Designing a 63-residue minibinder against Anaeromyxobacter prephenate dehydratase

Target sequence (possibly one domain of the enzyme): MRVGYLGPPGTFSEEAVSRCEPVRGAEAVPFPTFADAHEALLRGELDAALLPIENSIEGAVSAVLDLLVHRPGARIRAELLLQVRQHLLARPGTRLEQVRRVLSHPQPLGQCARFLRTRLPAASLEPALSTAEAARKVAAGEPDAAALGPRRAAERYGLEVLAENVQDSDENVTRFVLLAREDAPPTGADRTSIAFTLDRDRPGGLYEVMGEFARRGINLSKIESRPTKQAMGHYVFYLDFEGHRADPAGASALEGVRAQVHELHLLGSYPRTGAPV

Starting binder: MDEFDKEFLKLMKEFKSPIMNKIFEKIEKKFPKLTAKEKLKIFVKELKKFKKENPGERVRVSN

Modelled complex:
């Protein structure tokens, strides 16, 4: 089994693959862009691709959502919530008091500000293009340096974890979706993702779509809009509901939605995930 | 997309779906003959009222 992700190796995307139970033991294959991984899946070069669609702090991942709508043929087969945990990584044998430089992307440097101020107040902070690049530089022989990044970066570049969970907040969670050519069978505890567009000559369409789910007692867990690139003033709506597209209530709701909308995209039905990993 | 659609979507991020389903059912019972656009305006008003009466209630991302 071959699972694509946004590279380089040692990123949170690769860590997400390593924690994704449906693809345990799979070969993780890095790609330079989301589009490249998605296209490789559609061509049959991959069995699956694990791509982020949402982050609790930064919001929707526009590029991936656009691929799901505009390049059909892949469906969501699973989801994974990854807790974004930052660790202080250094060459084997480095002690914390020896660290004079901390390298990472600006975002992890900001996410660990309290730790850096209290435990490494004399260290200079050096922005890098990515957490993987920072880890690679430290591994290459920067003896007074440490990196901030995921545990997977330590494993990938032969670094030790000097301090675990040094992020200031545990509220940073990235939602990944496992894309495949087929979605999952019903489990009784499922989520379904759809996208749709509305006819501008049909006022109140959003209320009517919501009504199809409400009349059947189906809970929505997400509804958002994004402008399209194709026309000014046109939007794509993304909606997640609790249930499976093959359940009688889900199938009936989707039939009703199809009658109310201009375009309907079934992105997939998949098991609901629990707590972040 | 008009201002009520935008406001509806903004409020949807703040509220749990069971509350929204309950408000929907109330509107359908009370105003069966109104258009969907008129019902959406009432729906937005009801969500705002609920928010004012229940500070701290939020829609969680259940991903």
């Amino acid at each position: 089994m071959r699972v694509g992700y946004l590279g380089p190796p040692g990123t949170f995307s690769e860590e997400a693959v390593s924690r994704c139970e449906p693809v345990r033991g799979a070969e993780a294959v890095p790609f330079p862009t989301f589009a490249d991984a998605h296209e490789a899946l559609l061509r049959g070069e991959l069995d699956a691709a694990l791509l982020p669609i949402e982050n609790s702090i930064e919001g929707a991942v526009s590029a991936v959502l656009d691929l799901l709508v505009h390049r059909p043929g892949a469906r969501i087969r699973a989801e994974l919530l990854l807790q974004v945990r930052q660790h202080l990584l250094a060459r084997p044998g480095t002690r914390l008091e020896q660290v004079r430089r901390v390298l990472s992307h600006p975002q992890p440097l900001g996410q660990c500000a309290r730790f850096l101020r209290t435990r490494l107040p004399a260290a200079s902070l050096e922005p890098a293009l990515s957490t993987a690049e920072a880890a690679r530089k430290v591994a290459a022989g920067e003896p007074d340096a440490a990196a901030l990044g995921p545990r997977r970066a330590a494993e990938r570049y032969g670094l030790e974890v000097l301090a675990e969970n040094v992020q200031d907040s545990d509220e940073n969670v990235t939602r990944f979706v496992l894309l495949a050519r087929e979605d999952a069978p019903p489990t009784g505890a499922d989520r379904t993702s759809i996208a749709f567009t509305l006819d501008r000559d049909r006022p109140g369409g959003l209320y009517e779509v919501m009504g199809e789910f409400a009349r059947r007692g189906i809970n929505l867990s997400k509804i958002e809009s994004r402008p399209t690139k194709q026309a000014m003033g046109h939007y794509v709506f993304y909606l997640d509901f609790e249930g499976h597209r093959a359940d009688p209530a889900g199938a009936s709701a989707l039939e009703g939605v199809r009658a109310q909308v201009h375009e309907l995209h079934l992105l997939g039905s998949y098991p609901r995930t629990g707590a972040p990993v | 997309m008009d201002e009520f659609d935008k406001e509806f979507l903004k409020l949807m991020k703040e509220f749990k779906s069971p509350i929204m389903n309950k408000i929907f059912e109330k509107i359908e019972k009370k105003f069966p003959k109104l258009t969907a656009k008129e019902k959406l305006k009432i729906f937005v008003k009801e969500l705002k009222k609920f928010k004012k009466e229940n500070p701290g209630e939020r829609v969680r991302v259940s991903n």

The starting design sets three helices against a target helix and the strand beside it. Binder residues are numbered up to 63, and every target residue named here is above 200. From helix 1, F8, L9 and M12 cover a hydrophobic patch formed by the target's L206, M210, I223 and F237. In helix 2, S17 and N21 hydrogen-bond to the target backbone at L220 and I218, while F24 lies along the target helix. F24, E28 and helix 3 surround the target's Y207.

Every structure and binding effect described here is a computational prediction, not a measurement. Each round modifies the baseline, the best design so far, and its replacements are kept only if it becomes the new baseline.

Round 1. M1I + M12F + N21D + F24L changes the binder's contacts with S225, Y235 and F237 (M1), I223 (M12), A214 and the I218 backbone (N21), and the target helix (F24). Applied to the baseline, the set is predicted to strongly disfavor binding. No reliable pose emerges. One possible cause is that aspartate lacks asparagine's ability to donate a hydrogen bond.

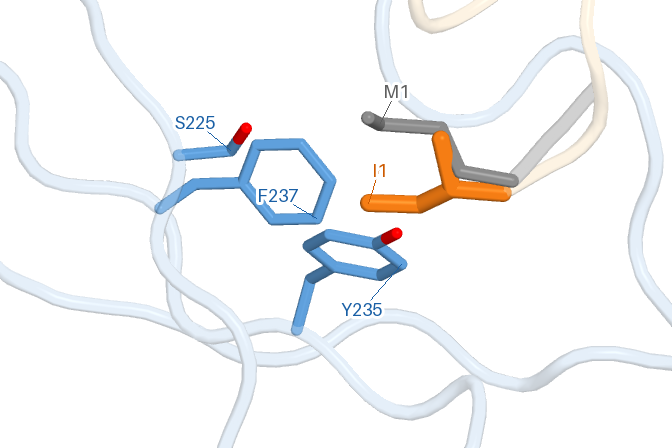
M1I near target S225, Y235 and F237, overlaid on the earlier pose, with the old side chain gray, the new one orange and target residues blue. These views use one predicted model apiece and draw its polar contacts as dashes; the text counts only contacts that most of the models share.

Round 2. N21E + K39L + V61E replaces N21 again, along with K39, which rests on Y207, and V61, which has no lasting contact. According to the prediction, the binder becomes much worse at holding the target. Its placement is again uncertain. Both acidic replacements at 21 remove the amide, which hints that it matters, though neither comes alone.

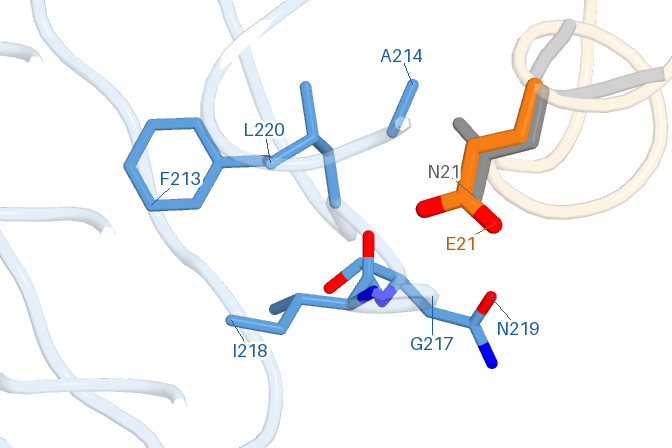
N21E overlaid on the earlier pose, near target A214, I218, N219 and L220.

Round 3. In E25L + L40N, the old glutamate grazes A214 and the old leucine sits against Y207. The pair makes predicted binding much stronger and becomes the baseline. L25 brushes A214 and R215, and N40 stays on Y207. Elsewhere, binder D5 gains a hydrogen bond to the G204 backbone, L9 trades F237 for E224, and M12 reaches L220. The edited sites change little, so the gain may come from the binder settling differently.

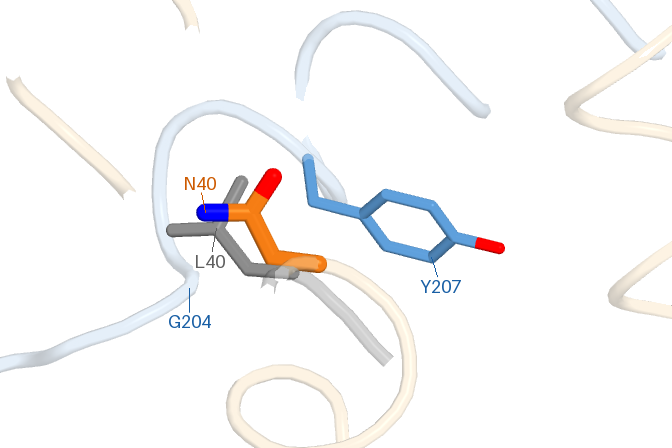
L40N beside target G204 and Y207.

Round 4. D5Y + K39I replaces the aspartate bonded to G204 and the lysine on Y207. Where these replacements are made, predicted affinity drops sharply. There is no dependable pose. Tyrosine may be too bulky for the target loop, or β-branched isoleucine may suit helix 3 poorly.

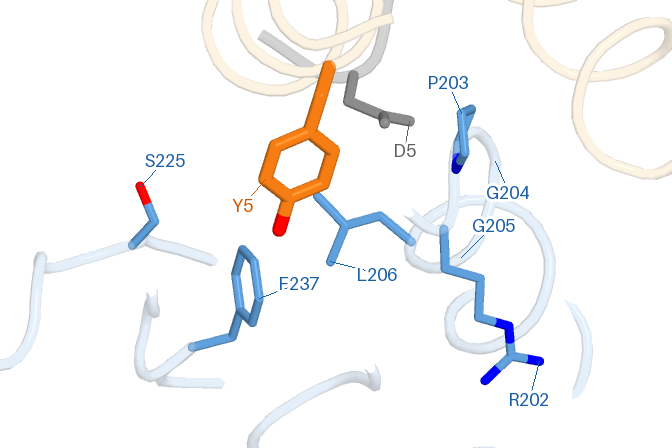
D5Y overlaid on the earlier pose, near target P203, G204, G205 and L206.

Round 5. P18K + L25E + E57G changes the proline against N219, the leucine near A214 and R215, and a loop residue without steady contact. Applied to the baseline, it heavily disfavors modelled binding. K18 only grazes N219, E25 has no stable partner, and the backbone bonds from binder D5 and N21 disappear. Restoring glutamate at 25 may undo part of round 3's gain.

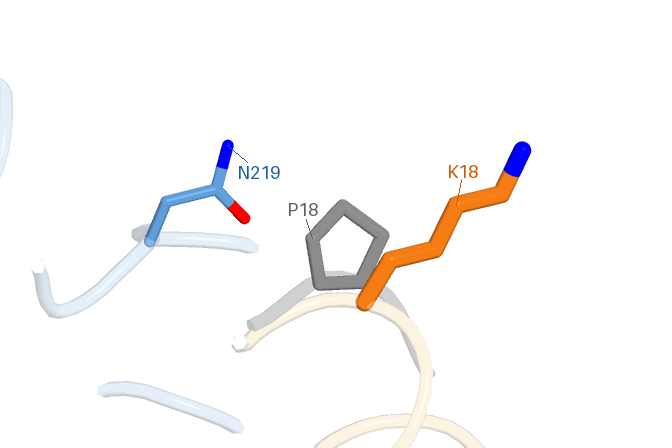
P18K beside target N219.

Round 6. M12S + I27V + A36S alters residues touching L220 and I223 (M12), Y207 lightly (I27), and G204 and E208 (A36). According to the prediction, the binder is about as good as before at holding the target, so the baseline stays. S12 hardly reaches I223, V27 still grazes Y207, and D5 loses its G204 bond, but S36 adds a hydrogen bond to E208. Gains and losses may cancel.

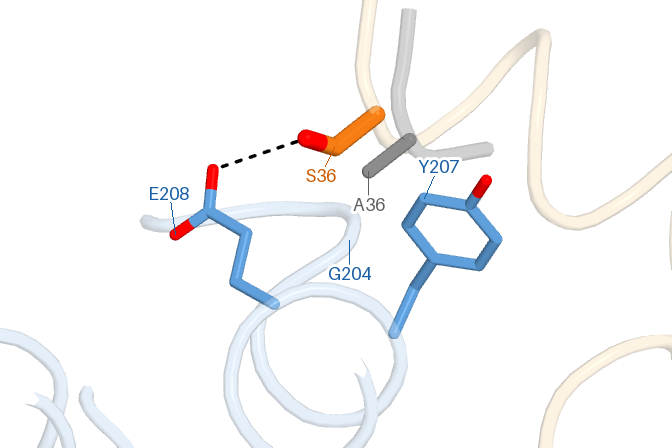
A36S near target G204, Y207 and E208.

Round 7. M12S + L25K + K39F + N40L changes M12's contact with L220 and I223, L25's light touch on A214 and R215, and two neighbors of Y207. The set makes computed binding far weaker. No trustworthy pose results. M12S was tolerated in round 6, so suspicion falls on the others: K25 could repel R215, and F39 with L40 could crowd Y207.

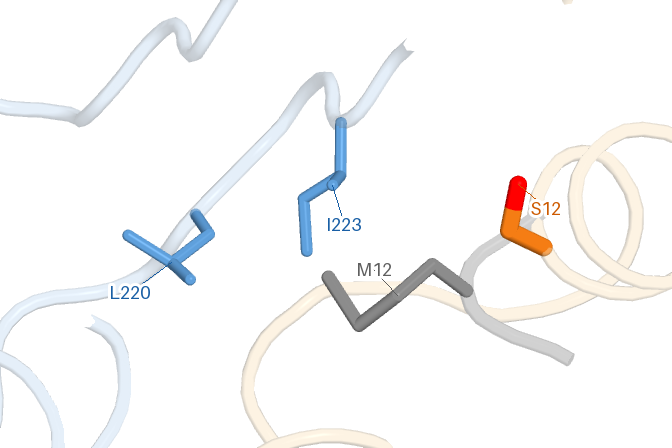
M12S near target L220 and I223.

Round 8. F24Y + L25E + A36S replaces F24, which spans Y207, M210, G211, A214 and R215, its neighbor L25, and A36 on G204 and E208. With these replacements, expected affinity falls steeply. The binder has no well-defined position. Target G211 and A214 offer a shallow nonpolar surface that may not accommodate a hydroxyl, but L25E is also a suspect.

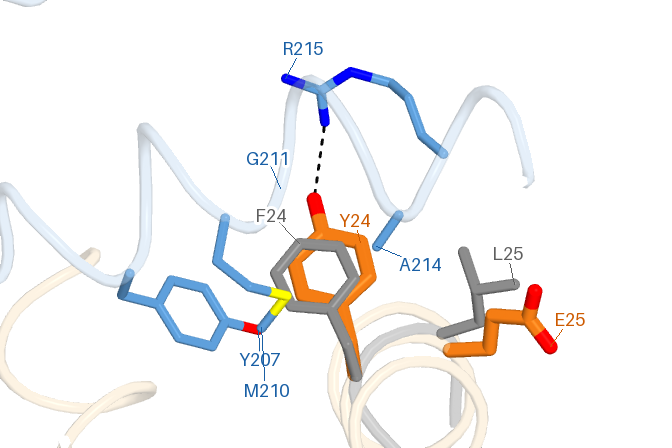
F24Y + L25E against target Y207, M210, G211, A214 and R215.

Round 9. K13I + F24N + L25E changes the same two helix 2 residues, plus a lysine that just reaches E224. Applied to the baseline, it is predicted to disfavor binding severely. Again the pose is unresolved. A small polar asparagine probably cannot cover what phenylalanine does, though L25E again confounds the comparison.

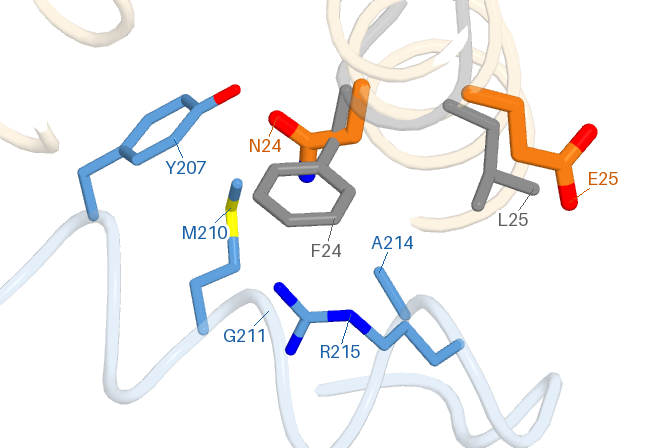
F24N + L25E overlaid on the earlier pose, beside target Y207, M210, G211, A214 and R215.

Round 10. P18K + I19V replaces the proline on N219 and an isoleucine with no steady target contact. According to the prediction, the binder is worse at holding the target. K18 skims N219, and V19 finds no partner. The D5 bond to G204 and the binder's E28 salt bridge to R215 are lost, suggesting a subtle change in how it sits.

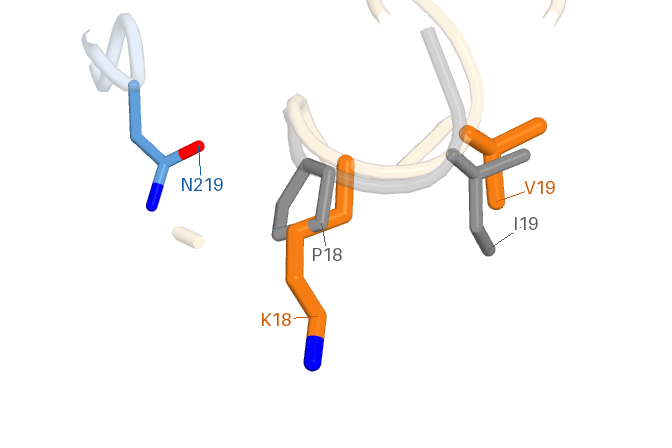
P18K + I19V near target N219.

Round 11. L25K + E28D + R60K + V61F changes L25 near A214 and R215, E28 bonded to Y207 and R215, the noncontacting R60, and V61, now touching S221. This makes predicted binding much weaker. D28 keeps the salt bridge but loses Y207, F61 leaves S221, and K25 lies against R215. The shorter acid and the adjacent like charges are both plausible costs.

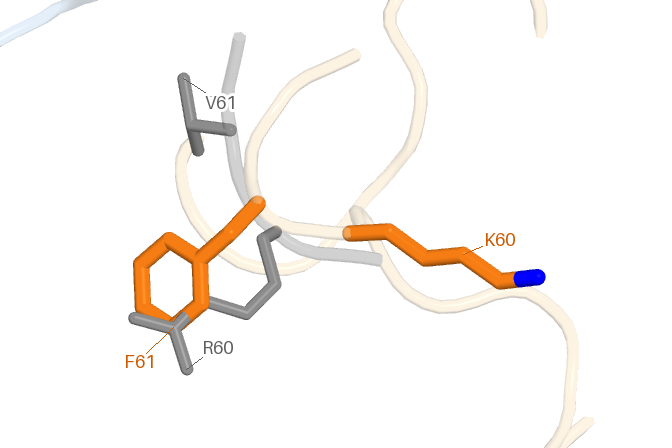
V61F + R60K, with the old binder laid onto the new pose and no target residue near enough to draw.

Round 12. D5S + L9M + F24L + E28D alters contacts with G204 (D5), L206, I223 and E224 (L9), the target helix (F24), and Y207 and R215 (E28). Here the binder's modelled affinity slips. M9 extends to S225 and F237, and D28 retains both partners, but S5 loses touch with the target and L24 no longer covers A214 or R215. Those losses may outweigh methionine's extra reach.

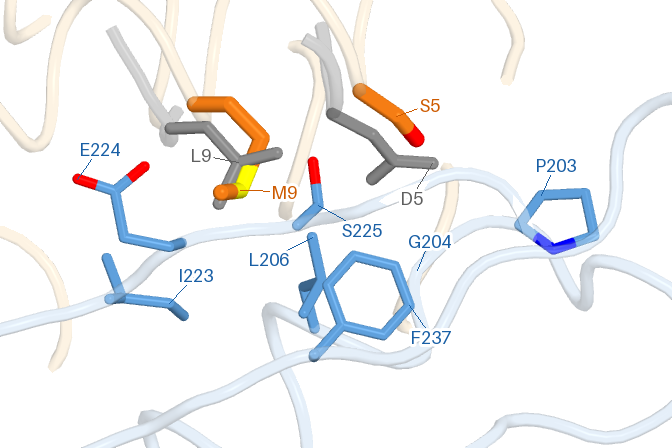
L9M + D5S near target G204, L206, I223, S225 and F237.

Round 13. E3K + F8L + K16D + P18K replaces F8 on L206 and M210, P18 on N219, and two residues without steady contacts. Applied to the baseline, the set favors predicted binding and is carried forward. L8 contacts L206 and Y207, K18 rests on N219, binder M12 moves from L220 to L206, and binder K13 forms a salt bridge with E224. The smaller leucine may let helix 1 fit better. P18K also appeared in two weaker designs, so its effect is unclear.

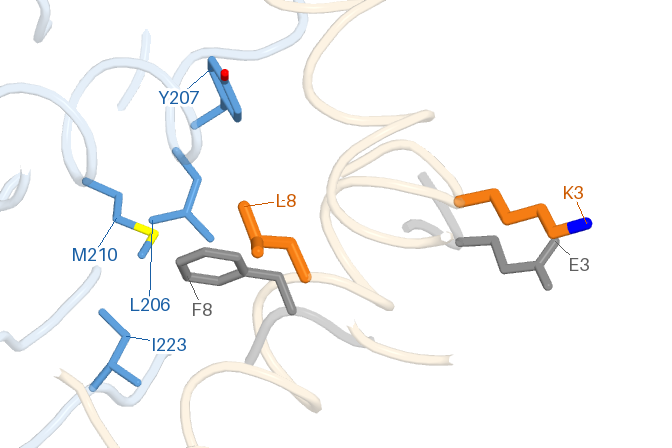
F8L + E3K, with target L206, Y207, M210 and I223.

Round 14. K6N + S17N + K18L changes K6, which grazes Y235, S17, which touches N219 and bonds to the L220 backbone, and K18 on N219. According to the prediction, the binder becomes far worse at holding the target. The pose shifts, N6 and L18 make no steady contact, and the backbone bonds from both 17 and 21 vanish. Serine's short hydroxyl may fit a spacing that asparagine cannot.

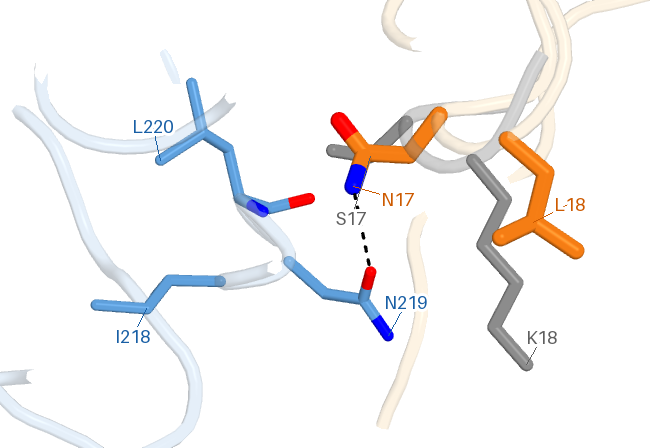
S17N + K18L near target I218, N219 and L220.

Round 15. D2E + L9I + K18E + A36Y replaces residues lightly touching P203 (D2), or lying on L206 and I223 (L9), N219 (K18), and G204 and E208 (A36). These make computed binding much weaker. E2 and E18 make little or no contact, Y36 adds Y207, and I9 trades I223 for F237. Binder L8, M12 and K13 also lose contacts, so branching at 9 or bulk at 36 may unsettle helix 1.

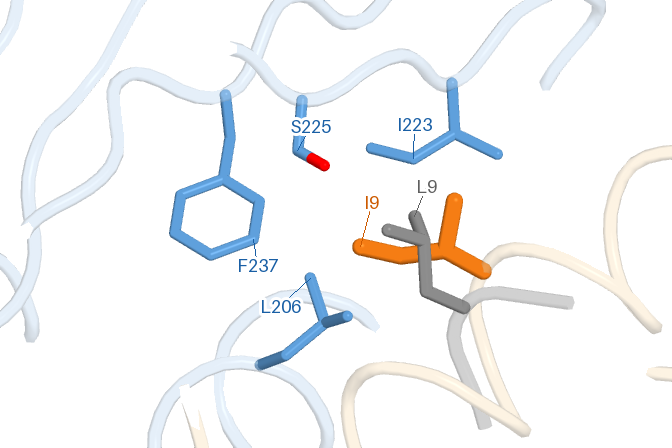
L9I among target L206, I223, S225 and F237.

Round 16. K10E + F15L + K37Y changes two residues with no steady target contact and the lysine on P203. Where these replacements are made, predicted affinity climbs, giving a new baseline. Y37 stays on P203, while E10 and L15 still have no partners. Binder D2 and D5 gain hydrogen bonds to the G204 and G205 backbone. Aromatic rings pack well on proline, which may steady this end, but the three effects cannot be separated.

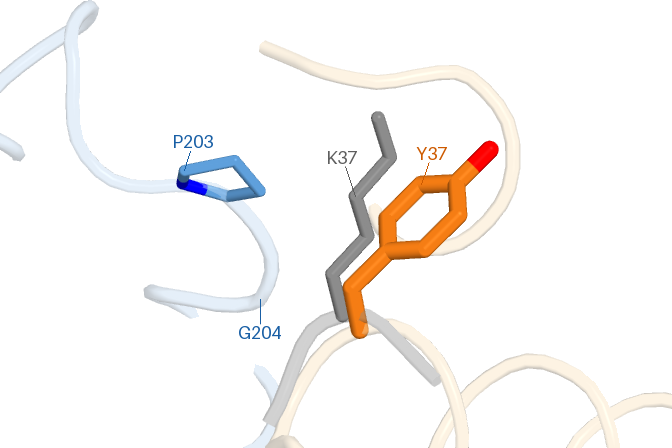
K37Y beside target P203 and G204.

Round 17. L8P + L9M + I27N + E28Q changes L8 on L206 and Y207, L9 on L206 and I223, I27 grazing Y207, and E28 bonded to Y207 and R215. Applied to the baseline, it is predicted to disfavor binding strongly. No credible pose remains. Proline probably disrupts helix 1, and neutral glutamine cannot form the salt bridge.

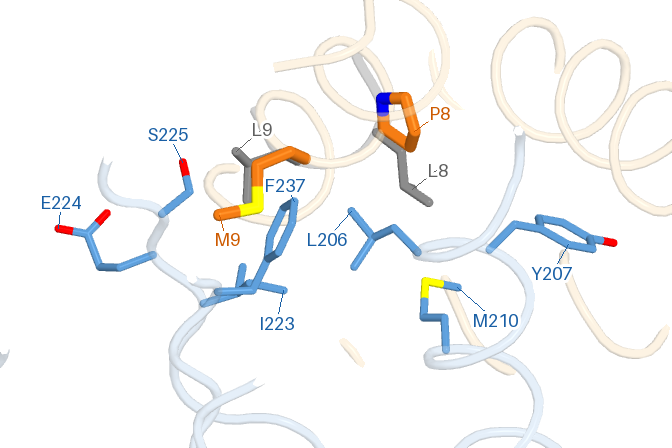
L9M + L8P near target L206, Y207, M210, I223 and F237.

The best design overall comes from round 16 and carries E3K + F8L + K10E + F15L + K16D + P18K + E25L + K37Y + L40N. Its interface is confidently modelled, and it is predicted to bind far better than the start.

Final binder: MDKFDKELLELMKELDSKIMNKIFLKIEKKFPKLTAYEKNKIFVKELKKFKKENPGERVRVSN

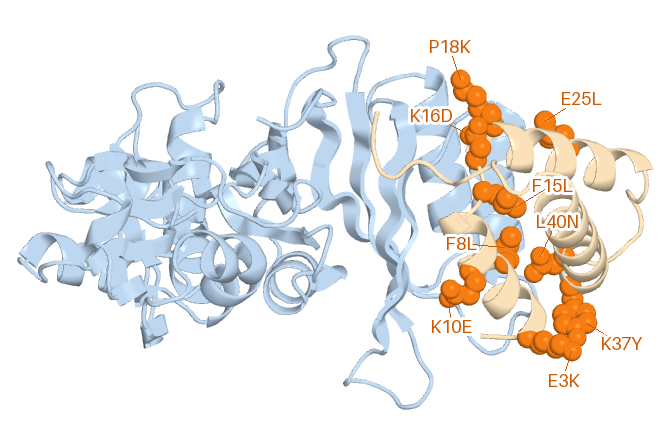
The final complex, with the target pale blue, the binder pale orange and side chains that differ from the start as orange spheres.

So what does this target want? Replacements always came in groups, so these preferences are inferences. The predictions favor flexible hydrophobic side chains over target L206, M210 and I223, supplied by binder L8, L9 and M12, although 12 can tolerate serine. They favor F24 over the small G211 and A214, with leucine beside it at 25. Target Y207 is the hub, enclosed by binder L8, F24, E28, K39, N40 and F43, while Y37 covers P203.

Around that core, the predictions favor well-placed polar groups: D2 and D5 at the backbone where the target helix begins, S17 and N21 at the L220 and I218 backbone, and E28 linking Y207 and R215. The changes to avoid, judging by the weaker predicted binders, are acids at 21, polar or smaller residues at 24, charges at 25, hydrophobic replacements at 39, proline within helix 1, and loss of the aspartate at 5 or the serine at 17.